The target is a bacterial DUF1919 domain-containing protein.

Target sequence: MLGKVKVILQERINRKNRSKLTNLSPSLVCSNCTGGFLYHWLGLRFYSPFINLYMTNEDFLTALENWDLFIHSEIKEVKNSGFDYPVGEGLLGVKIHFVHYKAFADSLAKWKERCERLNADNMAVMLTNWGVMSLC

Starting minibinder sequence: RRIILFIILDEGGAFIYARNADETEPVQIYANPKPFKDEDDYLNQTLRVLILALEFEDLEEAKRLANQ

Computed backbone of the complex, before any changes:
Amino acid sequence: MLGKVKVILQERINRKNRSKLTNLSPSLVCSNCTGGFLYHWLGLRFYSPFINLYMTNEDFLTALENWDLFIHSEIKEVKNSGFDYPVGEGLLGVKIHFVHYKAFADSLAKWKERCERLNADNMAVMLTNWGVMSLC
Amino acid sequence: RRIILFIILDEGGAFIYARNADETEPVQIYANPKPFKDEDDYLNQTLRVLILALEFEDLEEAKRLANQ
């Protein structure tokens, strides 16, 4: 009962927020899964490769500081990472934790596809360090 | 867009920093220093902050809106 009421209220909130938005193609560059939730809640296409993954703050900042090189560089698989999800390694050794993928090949394919949709002149960089990230 | 926006979301609340693309030092243009109560509060506040940030077309407009 309460769960269904919460969903209905959230859907009303999402429609209200969506009606305020005139910028319909933002590239949300977010350090965790928050960006994917926001795209979903706004009913927008994914204009960013930062979907269903996370990076530590240190690695995310390194990627931002070297953005042009990072975003165009090859992402290679980290074998034997110790995690139950694929891990990629990019420029300067930054790690990309593909937490909602099972195979690295699938995560890399989505990363490349979504990089092609990146709007470099319409980015919103989101550094999120709020610790309850069960959303991933 | 002529500005670069950085949205900071942490245990201390939600903040927006901005700079012109040809500059190096961002300035804080929005602050809501109110801890998030739970995950739903975090996501909804983040969405509100994002919508606000996406309205900014230049740094001077962003500064005016932050001072309202």

All structures, and all judgements of whether a substitution raises, lowers or preserves binding, are computed rather than measured.

The first design introduces R1V and L54Y into the binder. R1, at the start of its first strand, has no lasting contact with the target, whereas L54, in its first helix, rests against target L21, N23 and P26. Computed binding goes down, and the starting sequence remains the parent. V1 also stays free, and Y54 keeps N23 and P26 but loses L21, which suggests that the larger aromatic ring fits this site less well than leucine.

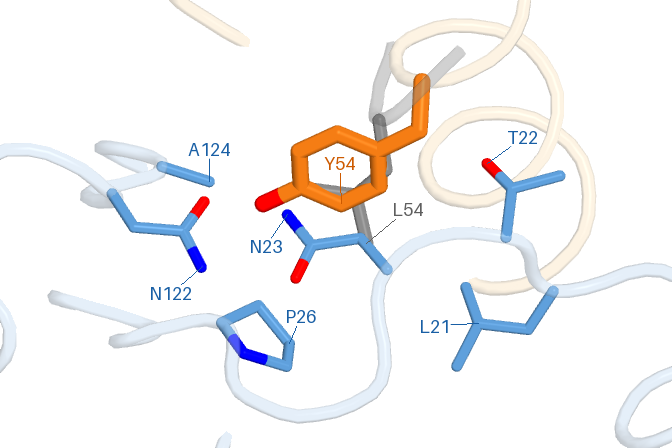
L54Y beside target L21, N23 and P26, with the old side chain in gray, the new one in orange and target residues in blue. Only one of the repeated predictions is pictured each time, with dashes for its possible hydrogen bonds; a bond that most other predictions lack is treated as absent in the text.

E39W and L50A both alter the binder's helix. E39 lies against target W130 and L135 and hydrogen-bonds to S134, while L50 meets target L28 and L38. The pair is predicted to be deleterious and is not kept. W39 adds target G131 but gives up the hydrogen bond, and A50 no longer reaches L28. Either the lost polar contact or the reduced hydrophobic packing could be responsible.

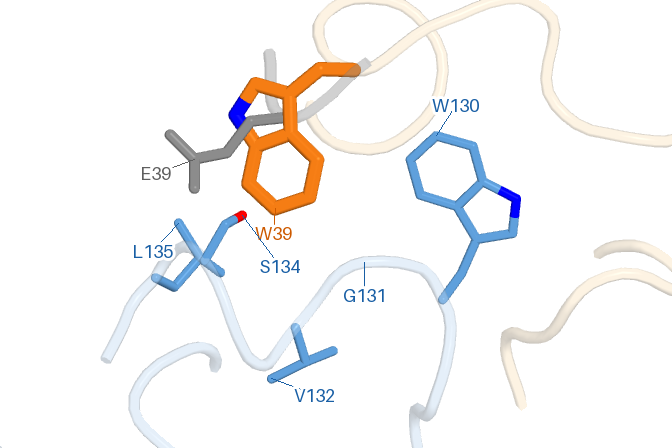
E39W with target W130, G131, S134 and L135.

The next design combines I3V in the strand with L43W in the helix. I3 makes no persistent contact, and L43 sits among target F37, W41 and L135. Predicted binding is improved, and this design becomes the parent. W43 retains those neighbours and adds target T34, while V3 grazes target D121 and M123, and binder L5 gains a backbone hydrogen bond to M123. The broad indole may fill the aromatic patch more fully, although better strand pairing could also contribute.

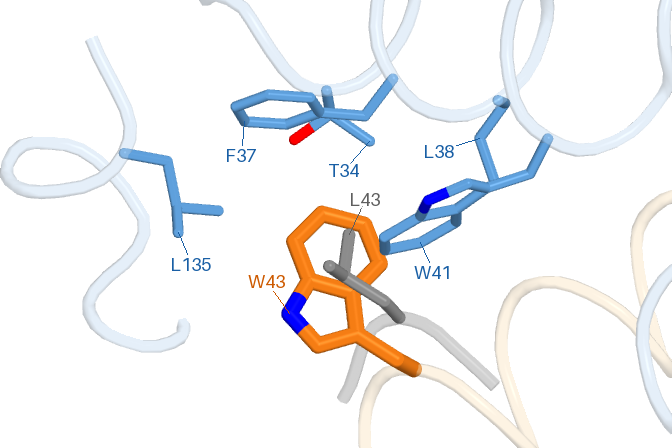
L43W among target T34, F37, L38, W41 and L135.

D10E lengthens a binder loop residue that brushes target N129 and W130, and W43L restores leucine where tryptophan meets target T34, F37, W41 and L135. The modelled interaction gets weaker, so the parent stands. L43 loses T34, E10 only skims W130, and binder L5 loses its backbone bonds to target M123 and V125. This is consistent with a preference for tryptophan at position 43, though D10E prevents a clean attribution.

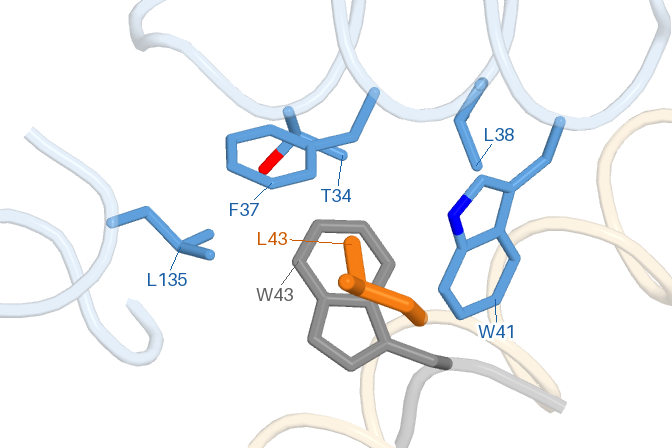
W43L among target T34, F37, L38, W41 and L135.

I7W and L54T change strand and helix together. Binder I7 pairs through its backbone with target V125 and L127 and lays its side chain on M126; binder L54 contacts target L21, N23 and P26, with a backbone hydrogen bond to N23. Computed binding goes down sharply. The binder can no longer be placed reliably, so no contacts are available to explain the result. Crowding by tryptophan and the smaller hydrophobic surface of threonine are both plausible causes.

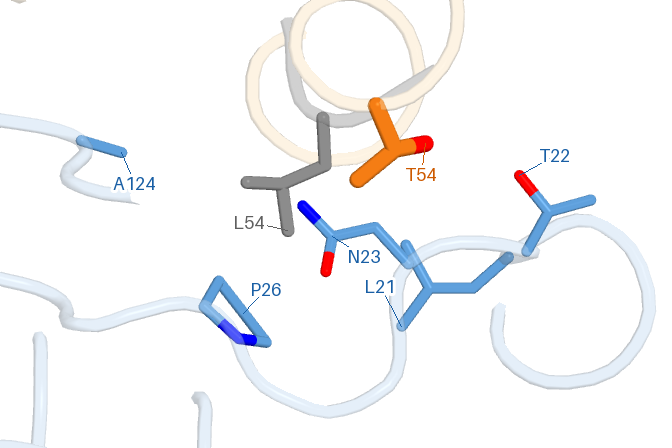
L54T near target L21, T22, N23 and P26.

In the following design, F6D replaces a strand phenylalanine lying on target V125, and E57P replaces a loop residue with no regular target partner. Predicted binding is greatly reduced. D6 hardly reaches V125, and binder L5 loses its backbone bond to target M123. With the strand in this position, a short charged side chain probably covers valine poorly, but proline may also distort the binder's loop.

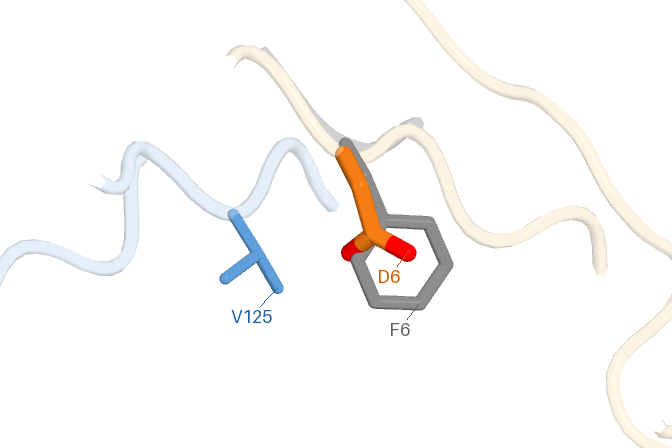
F6D next to target V125.

I7L and Y42F are tried next. Binder I7 contacts target M126 between its backbone bonds to V125 and L127, and the helix residue Y42 hydrogen-bonds to target T128 while touching W130 and V132. The combination is predicted to be roughly neutral, and the parent is retained. L7 reproduces the isoleucine's contacts, and F42 lies against T128 and W130, although binder L9 loses its backbone bond to target N129. In this arrangement, ring packing may make up for the missing hydroxyl.

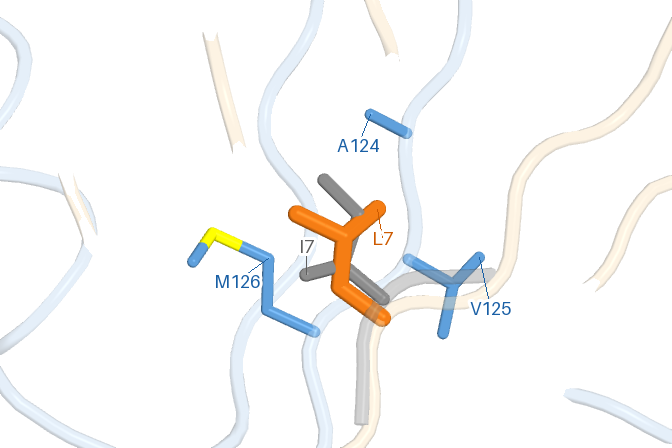
I7L alongside target A124, V125 and M126.

Y42I and L54S act on separate parts of the helix, where Y42 engages target T128, W130 and V132, and L54 engages target L21, N23 and P26. The modelled interaction gets much weaker. No dependable bound arrangement emerges, which leaves the cause uncertain. Removing an aromatic ring at one site and a hydrophobic side chain at the other may deprive the helix of support at both.

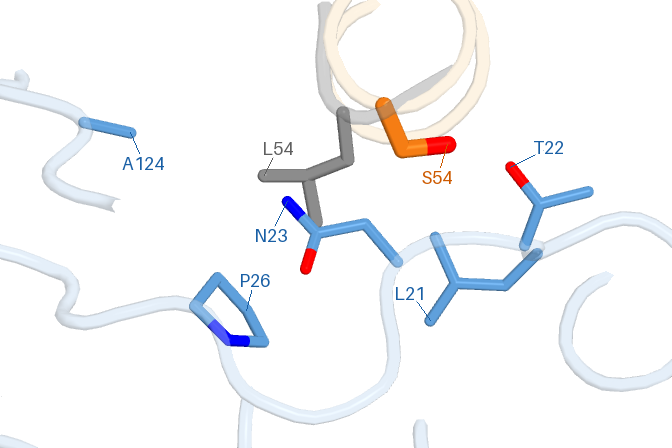
L54S near target L21, T22, N23 and P26.

Another design pairs I7L with L9F. In the parent, I7 sits on target M126 and pairs with V125 and L127, and the backbone of L9 bonds to target L127, T128 and N129. Computed binding falls steeply. Those bonds survive and F9 adds packing against M126 and T128, yet the distant binder residue E55 loses contacts with target L21, T22 and N23. Because I7L was tolerated alongside Y42F, suspicion falls on the phenylalanine, whose bulk may alter how the helix sits.

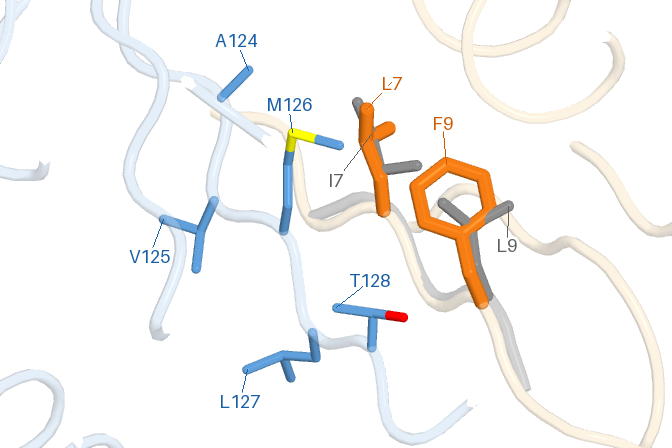
L9F and I7L along target A124 to T128.

I7K and L54R place positive charges where the binder's isoleucine meets target M126 and its leucine meets target L21, N23 and P26. Together they are predicted to be strongly deleterious. K7 preserves the backbone pairing but leaves M126, and R54 makes only glancing contact with target T22 and N23. Both sites appear to favor nonpolar side chains, whose packing the flexible, charged replacements do not reproduce.

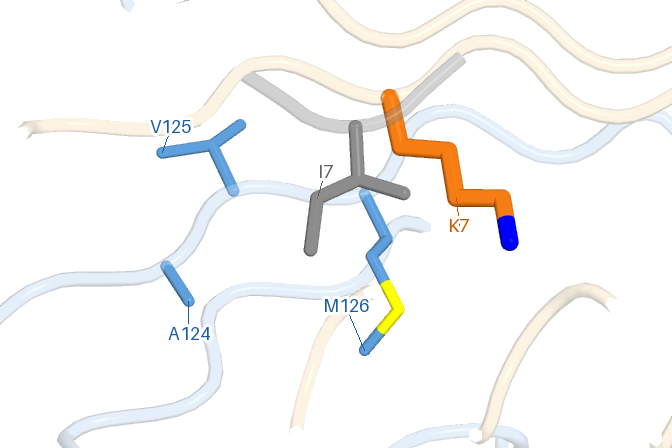
I7K alongside target A124, V125 and M126.

The next substitutions are F6P and E55Y. Binder F6 covers target V125, while E55, in the helix, lies against target L21 and T22 and hydrogen-bonds to T22 and to the backbone of T22 and N23. Predicted binding is reduced by a wide margin, and the binder's position becomes too uncertain to assign contacts. Proline lacks an amide hydrogen and often disrupts strands, and tyrosine cannot mimic a carboxylate, so either could be the cause.

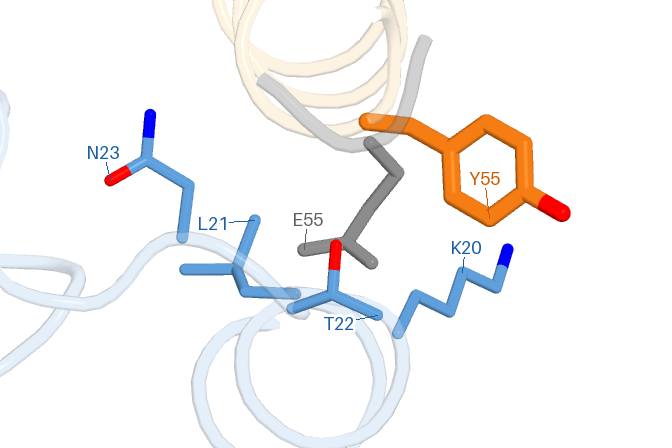
E55Y beside target K20, L21, T22 and N23.

I4N and F6G lie on the same face of the binder's strand, where I4 lightly touches target M123 and F6 rests on target V125. The modelled interaction becomes far weaker. N4 has no stable partner and G6 scarcely meets V125; binder L5 also loses its bond to M123, and binder I8 comes away from target L127. Asparagine and glycine offer little hydrophobic surface and are poor strand formers, which may loosen the whole segment.

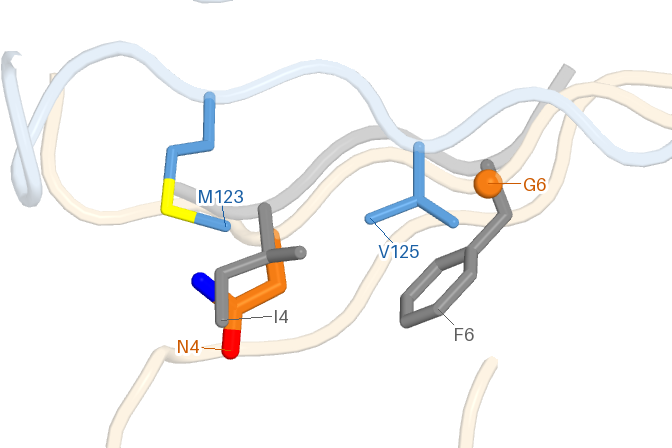
F6G and I4N with target M123 and V125.

D10V alters the binder loop at the margin of target N129 and W130, and E55W replaces the glutamate that engages target L21, T22 and N23. Computed binding goes down substantially. V10 now packs against N129, but W55 is left with just a backbone hydrogen bond to T22, and binder F36 loses target W130. The loss of the glutamate's polar network is a likely contributor, although it is not tested separately.

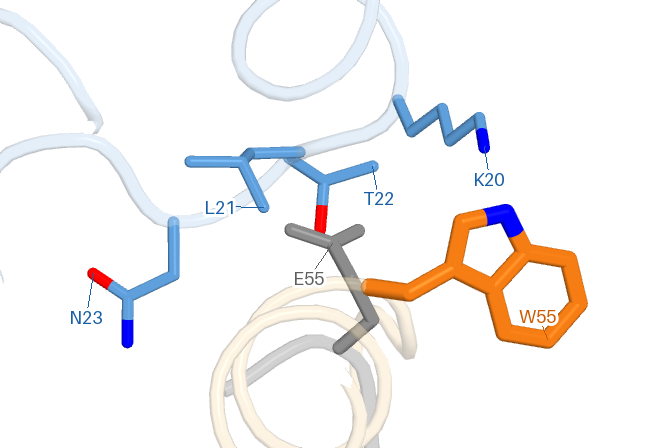
E55W beside target K20, L21, T22 and N23.

L9F is then combined with E11K. The backbone of binder L9 bonds to target L127, T128 and N129, and the loop residue E11 only brushes target N129 and W130. Predicted binding is markedly reduced. F9 gains packing against target M126 and T128, K11 against W130, and binder D10 against N129, so the contacts do not explain the decline. That both designs containing F9 fare poorly hints that its ring is hard to accommodate.

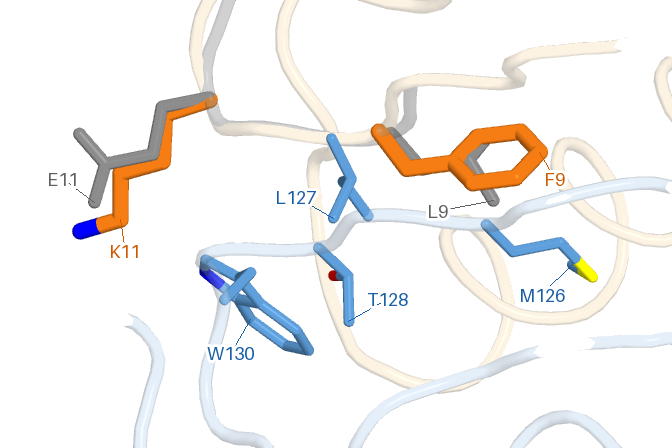
L9F and E11K with target M126, L127, T128 and W130.

F6D and I8V change the strand residues that lie on target V125 and L127, respectively. Computed binding goes up sharply, and this design becomes the parent, retaining V3 and W43. The binder shifts, leaving D6 in faint contact with L127 and V8 with target N129. Its strand now pairs in a register displaced by two residues: V3 bonds to target M123 and V125, L5 to V125 and L127, and I7 to L127 and N129. Binder R1 joins in through backbone bonds to target D121, N122 and M123.

The gain plausibly comes from this new register, which draws the binder's N terminus into the pairing. F6D had the opposite predicted outcome when accompanied by E57P, so aspartate cannot be called favorable in itself, and the credit belongs to the combination.

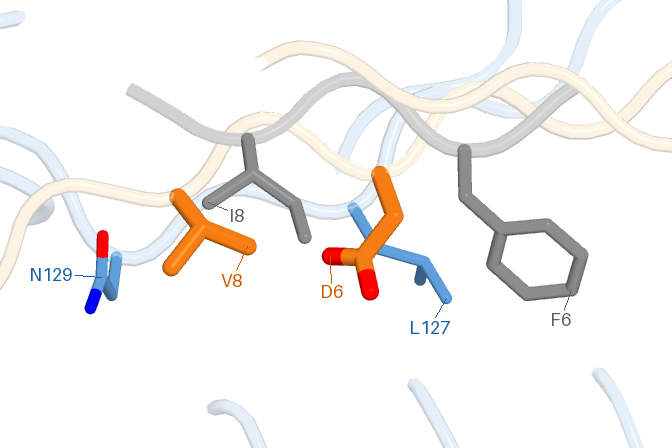
F6D and I8V near target L127 and N129, with the old binder laid onto the new pose.

On this parent, E39H and Y42F modify the helix. E39 touches target L135, and Y42 hydrogen-bonds to target T34 and T128 while packing against T34, W130 and L135. The modelled interaction gets much weaker. H39 contacts target W130 and G131, and F42 contacts W130 and V132 without the hydrogen bonds. Binder R1 loses its backbone pairing and I7 bonds to target V125 again, suggesting a slide toward the earlier register. Since Y42F was tolerated before, the hydroxyl may matter more in the shifted pose, or H39 may be responsible.

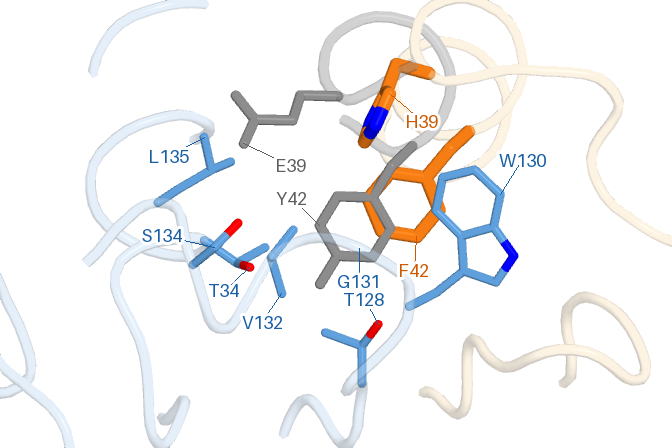
Y42F and E39H with target T34, T128, W130, G131, V132 and L135.

R1N replaces the binder residue paired with target D121, N122 and M123, and F36M replaces a loop phenylalanine resting on target W130. The design is predicted to be highly deleterious. N1 keeps its bonds to D121 and M123 but not N122, M36 finds no lasting contact, and binder E39 and W43 both lose target L135. Poorer terminal pairing and the loss of aromatic packing may each play a part.

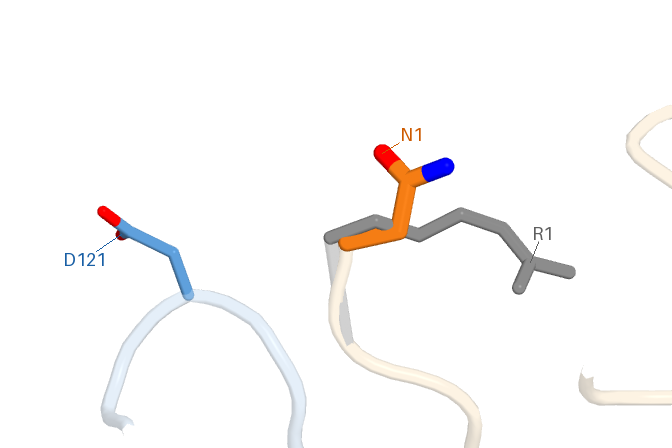
R1N next to target D121.

R1M is tested with T46R. The backbone of binder R1 pairs with target D121 to M123, while T46, in the helix, sits just within reach of target L38 and M126. Computed binding drops greatly, and no trustworthy placement of the binder is obtained. A long, charged arginine may be difficult to fit near those hydrophobic residues, but an effect of methionine at the terminus cannot be excluded.

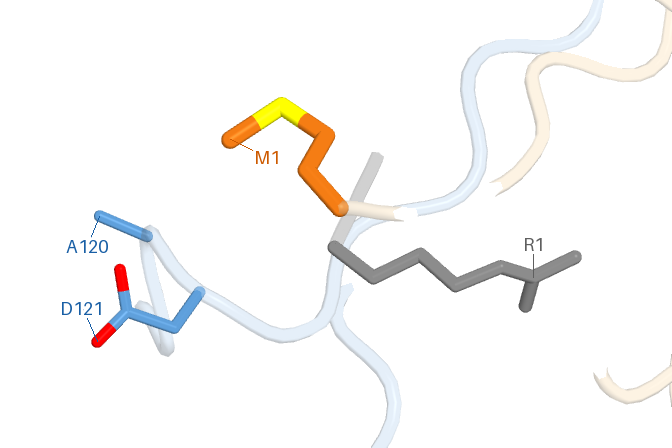
R1M near target A120 and D121, with the variant laid onto the parent's pose.

Y42A and E55T shorten two helix side chains. Y42 engages target T34, T128, W130 and L135, and E55 engages target L21, T22 and N23. Predicted binding is severely reduced, and the parent is kept. A42 retains only W130, and T55 just grazes T22. The shorter residues probably cannot span the distance to their former partners, so both sites lose hydrogen bonds as well as packing.

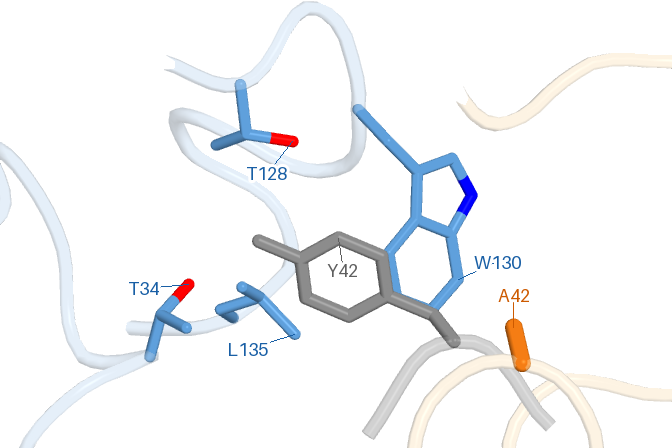
Y42A with target T34, T128, W130 and L135.

The best design overall carries I3V, F6D, I8V and L43W. Its predicted binding is far stronger than that of the starting sequence, and its interface is modelled with confidence.

Final sequence: RRVILDIVLDEGGAFIYARNADETEPVQIYANPKPFKDEDDYWNQTLRVLILALEFEDLEEAKRLANQ

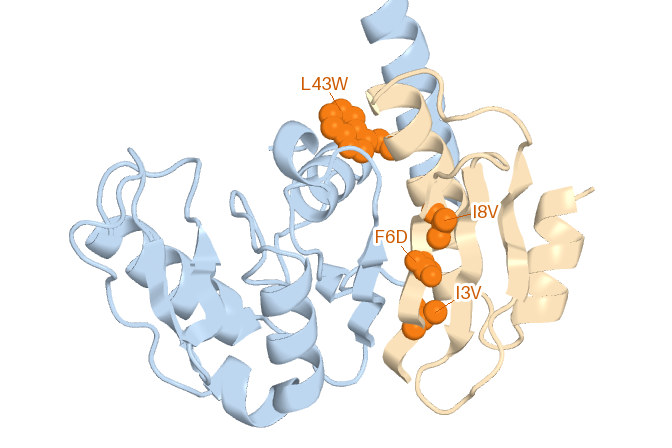
The whole final complex, with the target in pale blue, the binder in pale orange and side chains that differ from the start as orange spheres.

The predictions favor a binder that pairs a strand with target D121 to N129 and lays a helix across the adjoining hydrophobic surface. In the preferred register, binder R1, V3, L5, I7 and L9 supply the backbone hydrogen bonds, and the aliphatic side chains of V3, I4, L5, I7 and L9 meet target A124, L127, M126, T128 and W130, respectively. D6 and V8 are supported only as a pair.

Along the helix, the favored design places a large aromatic residue at position 43, against target F37, W41 and L135, and a tyrosine at 42, which bonds to target T34 and T128 and shares W130 with binder F36. Aliphatic residues at 47, 50, 51 and 54 cover a surface that includes target L21, P26, L28, L38 and L42. Polar contacts border this core: binder D40 forms a salt bridge with target K6, N44 bonds to target Q10, and E55 holds the target loop at T22 and N23.

The predictions disfavor designs that put charge into the hydrophobic contacts, proline or glycine into the strand, or, at least in the original register, bulky aromatics at 7 or 9. The same holds for designs that remove the ring at 42 or replace L54 or E55. Because every substitution is assessed with a partner, these preferences remain inferences, and they may change when the strand changes register.